Mutations in a minibinder against NinB

The target was the NinB protein from Pseudomonadota.

Target sequence: MKGSLKMSDKFIRKFGKENRRAIMTTAWEVSGSLTDDGKRAMITIEPITRSHEQNAKLHAMLADIATQKLFNGKKLAVEQWKMLFVSGHSIATGGQAEMAIGLEGEVVNLRESTAKMSVSRCASLIEYIQAWGAMNDVRFRAKWD

Starting binder sequence: QDLLKLNREQLIEYLKELYFREVAGGSPPSESFINWLRQILPIFFIDFEEFMREAEEEAARRQ

The predicted pose of the binder on its target:
């Protein structure tokens, strides 16, 4: 069964000399699915930066949490966990967070990270999530420097 | 859906007010409410036992 690629589902891959051909072949196939549906796409190729490595690590950790933990009996998506931890980290580091409080007491953070996060803030957030994971028996599978 | 913009002290105060409402009728807090607190407090690195001790003490002073 062929799945369509949503506009919010980006095809993001890092690559180097050893896997460039394989990655570009996959990108070609994925882009064809979009254009066959009459959609238009943008491609960006840029050197890997420290921010890219941090963002990949952050999302890998959040994926591990989303796979392994329920929140209040419910399975949350990666982006929902991200909003919770961004809010928690902001409050824990002297800031504020805008929160949606449901009728059943659930907290939903509506303050998306629409502003770019600095390298130092992202590193601090990663440490925050690692500490939470240790307290909650999360196994982080990806190894990142 | 209610939107709140809170710092840490305001968050703790809000959660304590939820606790006070939960016990206002003289009943102990429900198991579902306690389970929810156990889920949400670690997101903010707020210790559950310390939170409960303070909330129970303050609730007693409000009576």
């Amino acid at each position: 069964m062929k799945g369509s690629l949503k506009m919010s589902d980006k095809f993001i891959r890092k690559f180097g000399k050893e896997n460039r051909r394989a990655i570009m072949t996959t990108a070609w196939e994925v882009s064809g699915s979009l254009t066959d549906d009459g959609k238009r796409a943008m491609i960006t190729i840029e050197p890997i930066t420290r921010s890219h490595e941090q963002n990949a690590k952050l999302h890998a950790m959040l994926a591990d949490i989303a796979t392994q933990k329920l929140f209040n009996g419910k399975k949350l998506a990666v982006e929902q966990w991200k909003m919770l931890f961004v809010s928690g980290h902001s409050i824990a580091t002297g800031g504020q967070a805008e929160m949606a409080i449901g009728l059943e007491g659930e907290v939903v953070n509506l303050r998306e990270s629409t502003a770019k996060m600095s390298v130092s803030r992202c590193a601090s957030l990663i440490e925050y999530i690692q500490a939470w994971g240790a307290m909650n028996d999360v196994r982080f599978r990806a190894k990142w420097d | 859906q209610d939107l709140l913009k809170l710092n840490r002290e305001q968050l703790i105060e809000y959660l304590k007010e939820l606790y006070f409402r939960e016990v206002a009728g003289g009943s102990p807090p429900s198991e579902s409410f306690i389970n929810w607190l156990r889920q949400i407090l670690p997101i903010f690195f707020i210790d559950f036992e310390e939170f409960m001790r303070e909330a129970e003490e303050e609730a007693a002073r409000r009576q």

All structures and binding changes described here were computed, not measured.

Trial 1. Phe44His sent predicted binding sharply downward from the starting design, the first reference. In the binder's second helix, Phe44 had rested against target Gly88, Ile91 and Met99, whereas the histidine variant could not be placed reliably. In this sequence background, the interface may have depended on that hydrophobic contact.

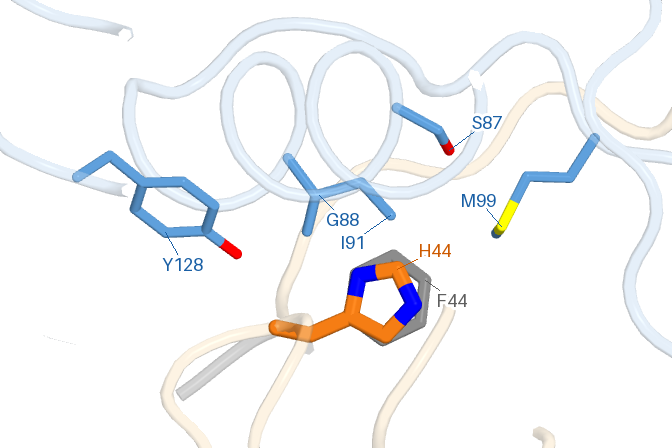
Phe44His, with the old side chain in gray, the new one in orange and target Ser87, Gly88, Ile91, Met99 and Tyr128 in blue. Dashes in these pictures mark polar contacts in a single prediction; some don't hold up in repeat predictions, and the text doesn't count them.

Trial 2. The Lys5Thr variant was predicted to bind less strongly than the reference. Lys5, on the binder's strand, had lain against target Gln96. With threonine the binding position became uncertain, perhaps because a short, branched side chain lacks lysine's flexible reach.

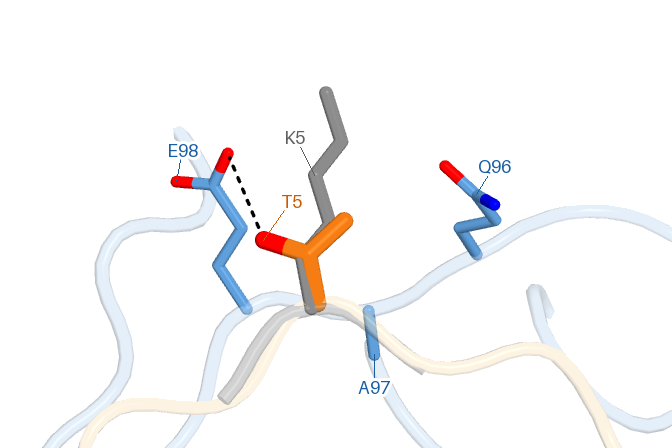
Lys5Thr beside target Gln96, Ala97 and Glu98.

Trial 3. Leu11Gln badly hurt modelled binding. Leu11, in the binder's first helix, had contacted target Met99, and no dependable complex emerged with glutamine. A polar amide probably suited this hydrophobic surface poorly.

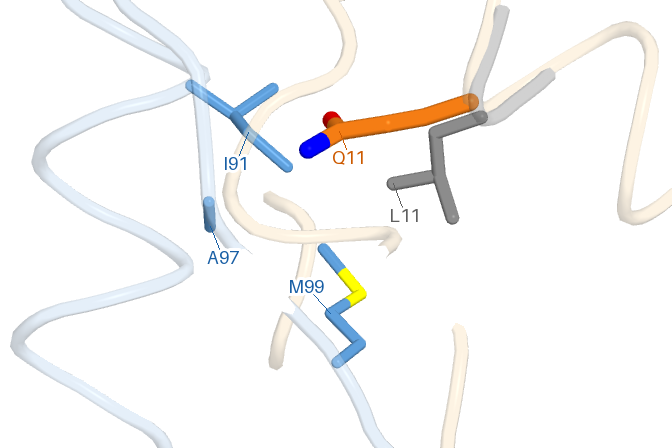
Leu11Gln, overlaid on the earlier design's pose, with target Ile91, Ala97 and Met99.

Trial 4. For Ile40Phe, the predicted verdict was a gain. In the second helix, isoleucine had reached only target Phe71, while phenylalanine also met Ile101 and Val107. The larger ring plausibly filled the space between these hydrophobic residues. Binder Trp36 also gained contact with target Phe71, although binder Gln39 stopped packing against target Asn72. This variant became the reference.

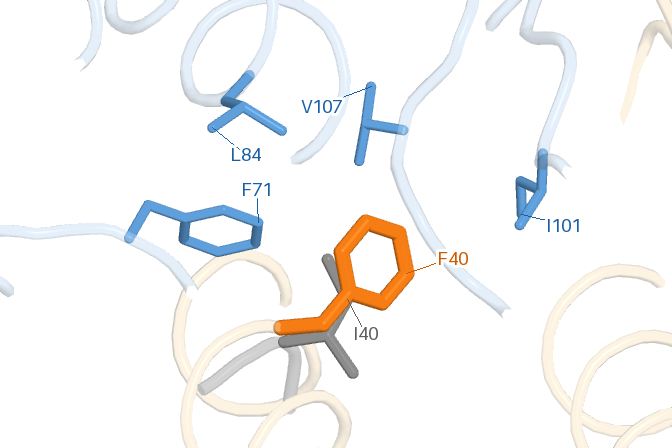
Ile40Phe among target Phe71, Leu84, Ile101 and Val107.

Trial 5. Leu6Tyr greatly destabilized the modelled complex. Leu6, on the binder's strand, had formed a backbone hydrogen bond with target Ala97 and leaned on Met99. The tyrosine variant had no trustworthy placement, suggesting that a bulky ring fitted poorly beside the paired strands.

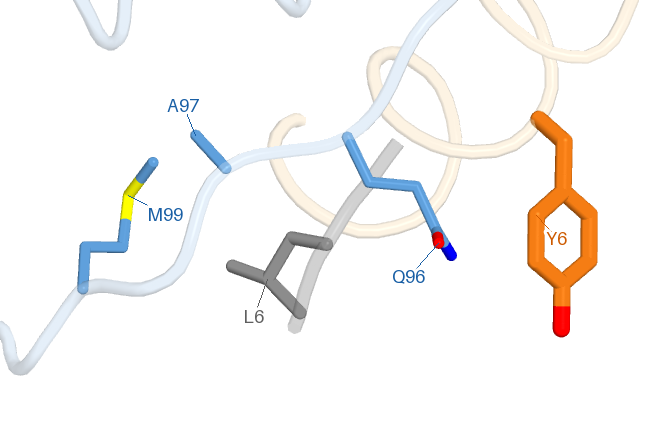
Leu6Tyr, superimposed on the earlier design's pose, with target Gln96, Ala97 and Met99.

Trial 6. With Leu6Ile, the predicted interaction was severely undermined. Leucine's contacts with target Ala97 and Met99 again gave way to an uncertain arrangement. Isoleucine is equally large and also hydrophobic but branches nearer the backbone, so shape seemed to matter here.

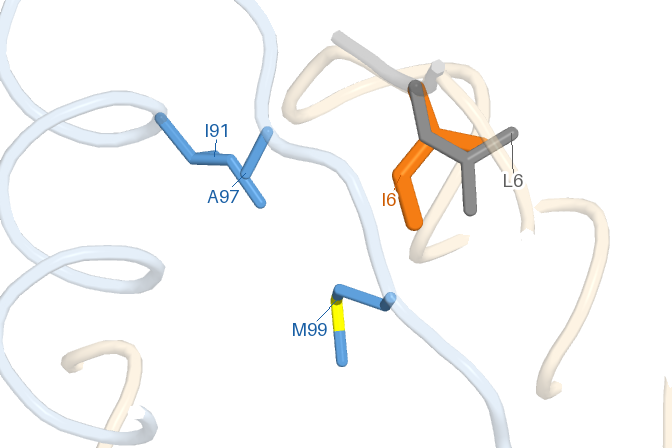
Leu6Ile near target Ile91, Ala97 and Met99.

Trial 7. Gln39Met moved computed binding steeply downward. Both side chains contacted target Phe71 from the second helix, but methionine could not reproduce glutamine's hydrogen bond to the Asn72 backbone. Binder Ile43 also exchanged its contact with target Trp132 for one with Phe71. Either change may have contributed.

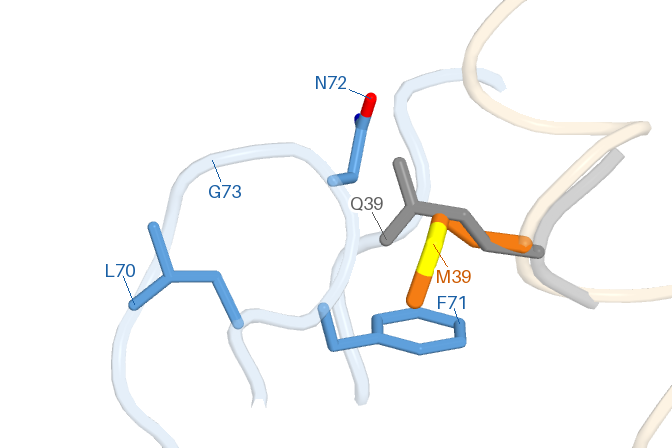
Gln39Met beside target Leu70, Phe71, Asn72 and Gly73.

Trial 8. The Trp36Phe variant was expected to bind more strongly than the reference. This second-helix position kept its contacts with target Phe71, Ile101, Gly105 and Glu106, giving up Asn72 and a hydrogen bond to the Gly105 backbone. Binder Gln39 lost its hydrogen bond to target Asn72 as well. However, binder Leu18 now reached target Ile101, and binder Phe40 reached target Leu84, so the smaller ring may have let both helices settle closer. The mutation was carried forward with Ile40Phe.

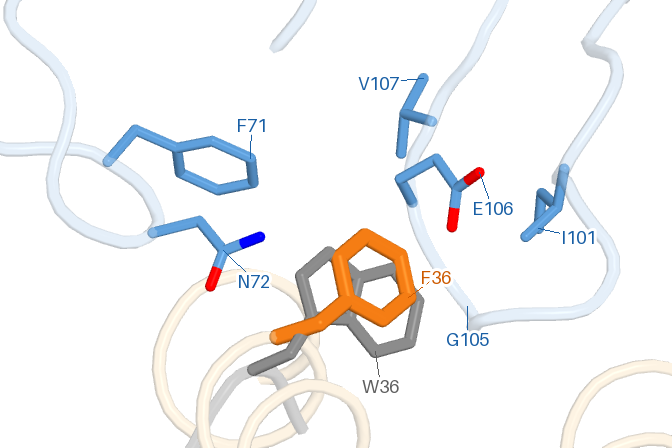
Trp36Phe with target Phe71, Asn72, Ile101, Gly105 and Glu106.

Trial 9. Leu15Tyr hurt predicted binding. Leu15, in the first helix, had only grazed target Ile101. Tyrosine met target Gly105 and hydrogen-bonded to its backbone, and binder Gln39 regained its bond to target Asn72. Meanwhile, binder Leu3 and Leu6 both lost target Met99, and Leu3 also lost target Asn109. The lost packing apparently outweighed the added hydrogen bonds.

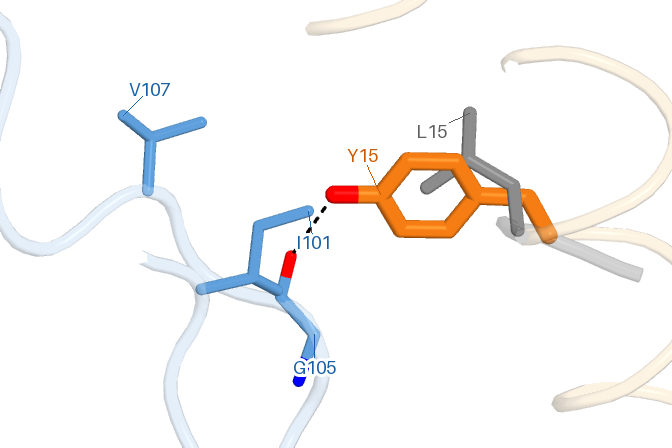
Leu15Tyr near target Ile101, Gly105 and Val107.

Trial 10. For Phe36Tyr, the computed verdict was a large loss. Packing against target Phe71, Ile101, Gly105 and Glu106 was replaced by a hydrogen bond to the Val107 backbone. Binder Leu3 lost target Met99 and Asn109, and binder Tyr14 lost its hydrogen bond to the target's Ile101 backbone. Accommodating the hydroxyl probably displaced the ring.

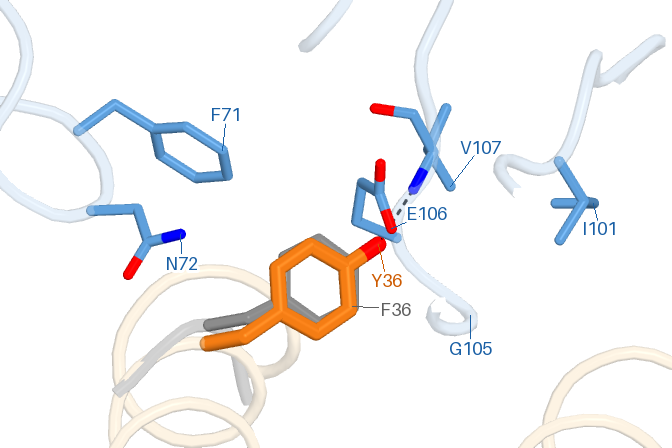
Phe36Tyr with target Phe71, Ile101, Gly105, Glu106 and Val107.

Trial 11. Phe44His, now made alongside Trp36Phe/Ile40Phe, stabilized the predicted complex. Histidine kept target Gly88 and Ile91, released Met99, and both touched and hydrogen-bonded to Ser87, whose hydroxyl suits a polar ring. Binder Ser32 gained a hydrogen bond to target Asn72, and binder Gln39 bonded to the backbone of target Leu70 and Asn72. In exchange, binder Tyr14 lost its bond to target Ile101, binder Phe40 lost contact with that residue, and binder Phe45 stopped packing against target Tyr128. Given the large loss in trial 1, the two intervening mutations may have seated the helix so that histidine could reach Ser87, though their roles were not separated. Trp36Phe/Ile40Phe/Phe44His became the reference.

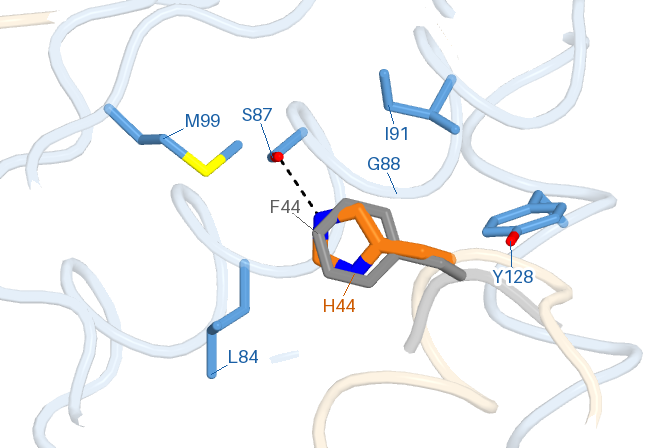
Phe44His with target Leu84, Ser87, Gly88, Ile91 and Met99.

Trial 12. With Phe45Asp, the modelled interaction was greatly weakened. Phe45, in the loop after the second helix, had hydrogen-bonded through its backbone to target Tyr128, and the variant could not be positioned with confidence. A backbone contact alone does not explain this, but a negative charge may have been unwelcome near the target's aromatic residues.

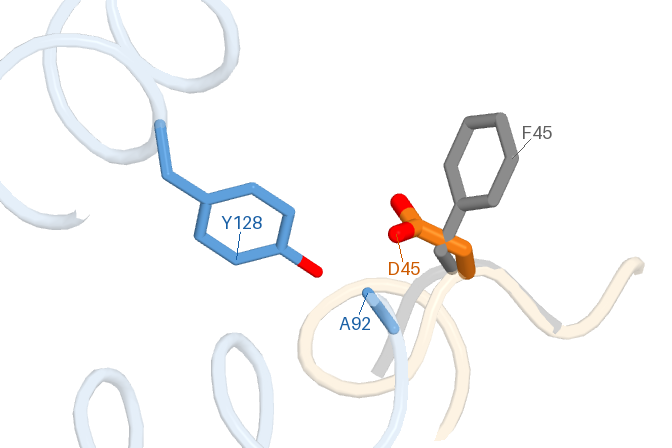
Phe45Asp, overlaid on the earlier design's pose, with target Ala92 and Tyr128.

Trial 13. Lys5Tyr drove predicted binding far downward. Lysine by now lay against target Glu98, and tyrosine kept that contact while adding a hydrogen bond. Binder Tyr14 also recovered its bond to target Ile101. The only contact lost was between binder Leu3 and target Met99, leaving the size of the drop largely unexplained.

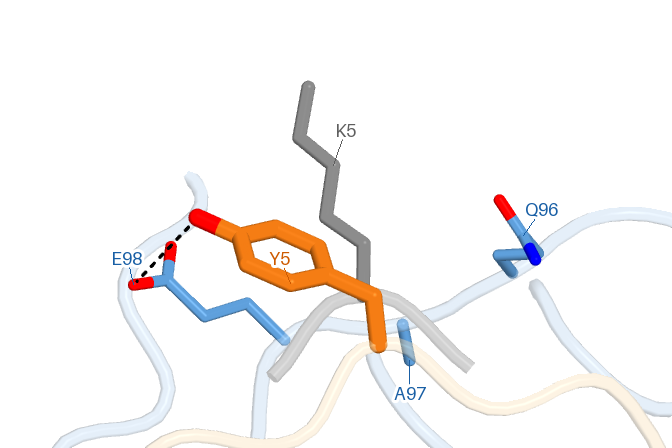
Lys5Tyr beside target Gln96, Ala97 and Glu98.

Trial 14. The Phe40Leu variant was predicted to bind far less strongly than the reference. Phenylalanine had bridged target Phe71, Leu84, Met99 and Val107, whereas leucine yielded no reliable arrangement. Together with trial 4, this suggested that smaller aliphatic side chains could not span the patch.

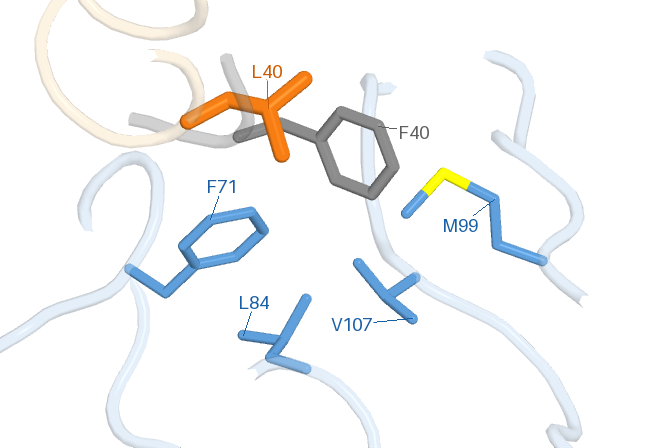
Phe40Leu among target Phe71, Leu84, Met99 and Val107.

Trial 15. Leu11Met neither helped nor hurt computed binding appreciably, and the reference kept leucine. Both side chains contacted target Ile91 and Met99. Considering the earlier glutamine result, the position seemed to need hydrophobic character while allowing some freedom of shape.

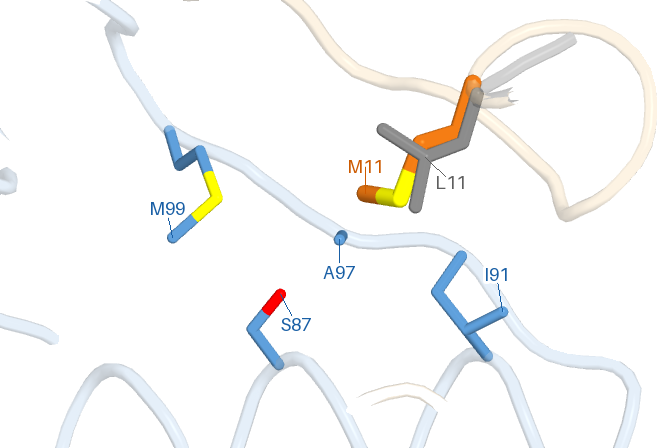
Leu11Met near target Ser87, Ile91, Ala97 and Met99.

Trial 16. For Leu6Phe, the prediction was a heavy loss. Phenylalanine preserved the backbone bond to target Ala97 and the contact with Met99, and added Ile101. Binder Phe45 also gained packing against target Tyr128, Ala131 and Trp132. However, binder Leu11 lost target Ile91, and binder Ser32 and Gln39 lost hydrogen bonds to target Asn72 and Leu70, respectively. The ring may have shifted the whole binder into a poorer fit.

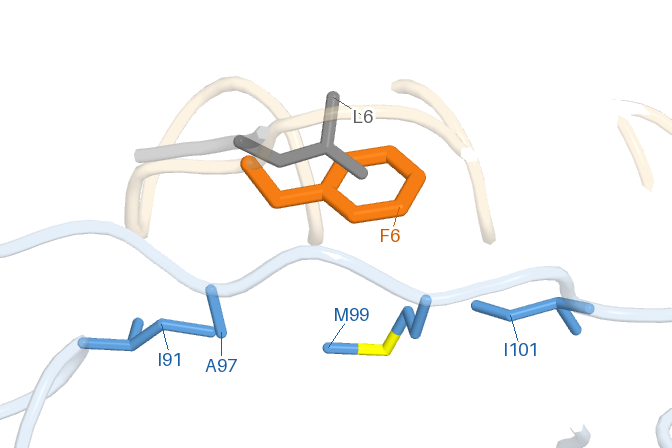
Leu6Phe with target Ile91, Ala97, Met99 and Ile101.

The best design overall was Trp36Phe/Ile40Phe/Phe44His, which had a confidently modelled interface and was predicted to bind far better than the start.

Final binder sequence: QDLLKLNREQLIEYLKELYFREVAGGSPPSESFINFLRQFLPIHFIDFEEFMREAEEEAARRQ

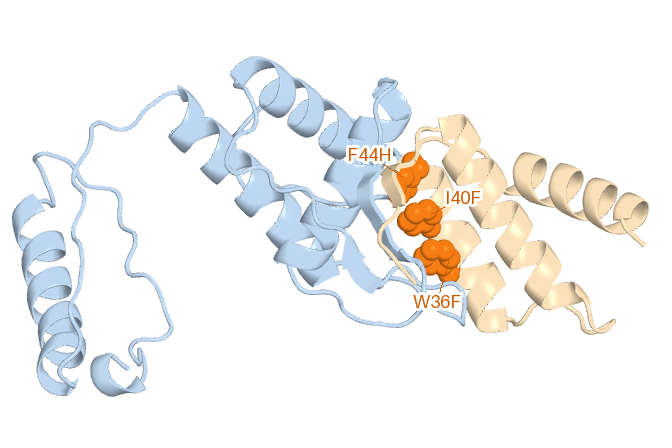
The final complex, with the target in pale blue, the binder in pale orange and the side chains that differ from the start as orange spheres.

The predictions favored a binder that paired its backbone at positions 4 and 6 with target Met99 and Ala97 and covered the neighbouring hydrophobic surface. On the binder's strand, they preferred Leu6 to isoleucine, phenylalanine or tyrosine, and Lys5 to threonine or tyrosine. Position 11 did best with leucine or methionine against target Ile91 and Met99.

Along the binder's second helix, they favored phenylalanine at both 36 and 40, around target Phe71 and Val107, and glutamine at 39 to hydrogen-bond with the target's loop backbone. Histidine at 44, facing target Ser87, was favored only in the design carrying both phenylalanines. Binder Ile43 contacted target Phe71, Leu84, Phe85 and Trp132 but was never varied. The predictions argued against glutamine at 11, aspartate at 45, a smaller side chain at 40, and tyrosines at 5, 15 or 36, where new hydrogen bonds came with lost packing.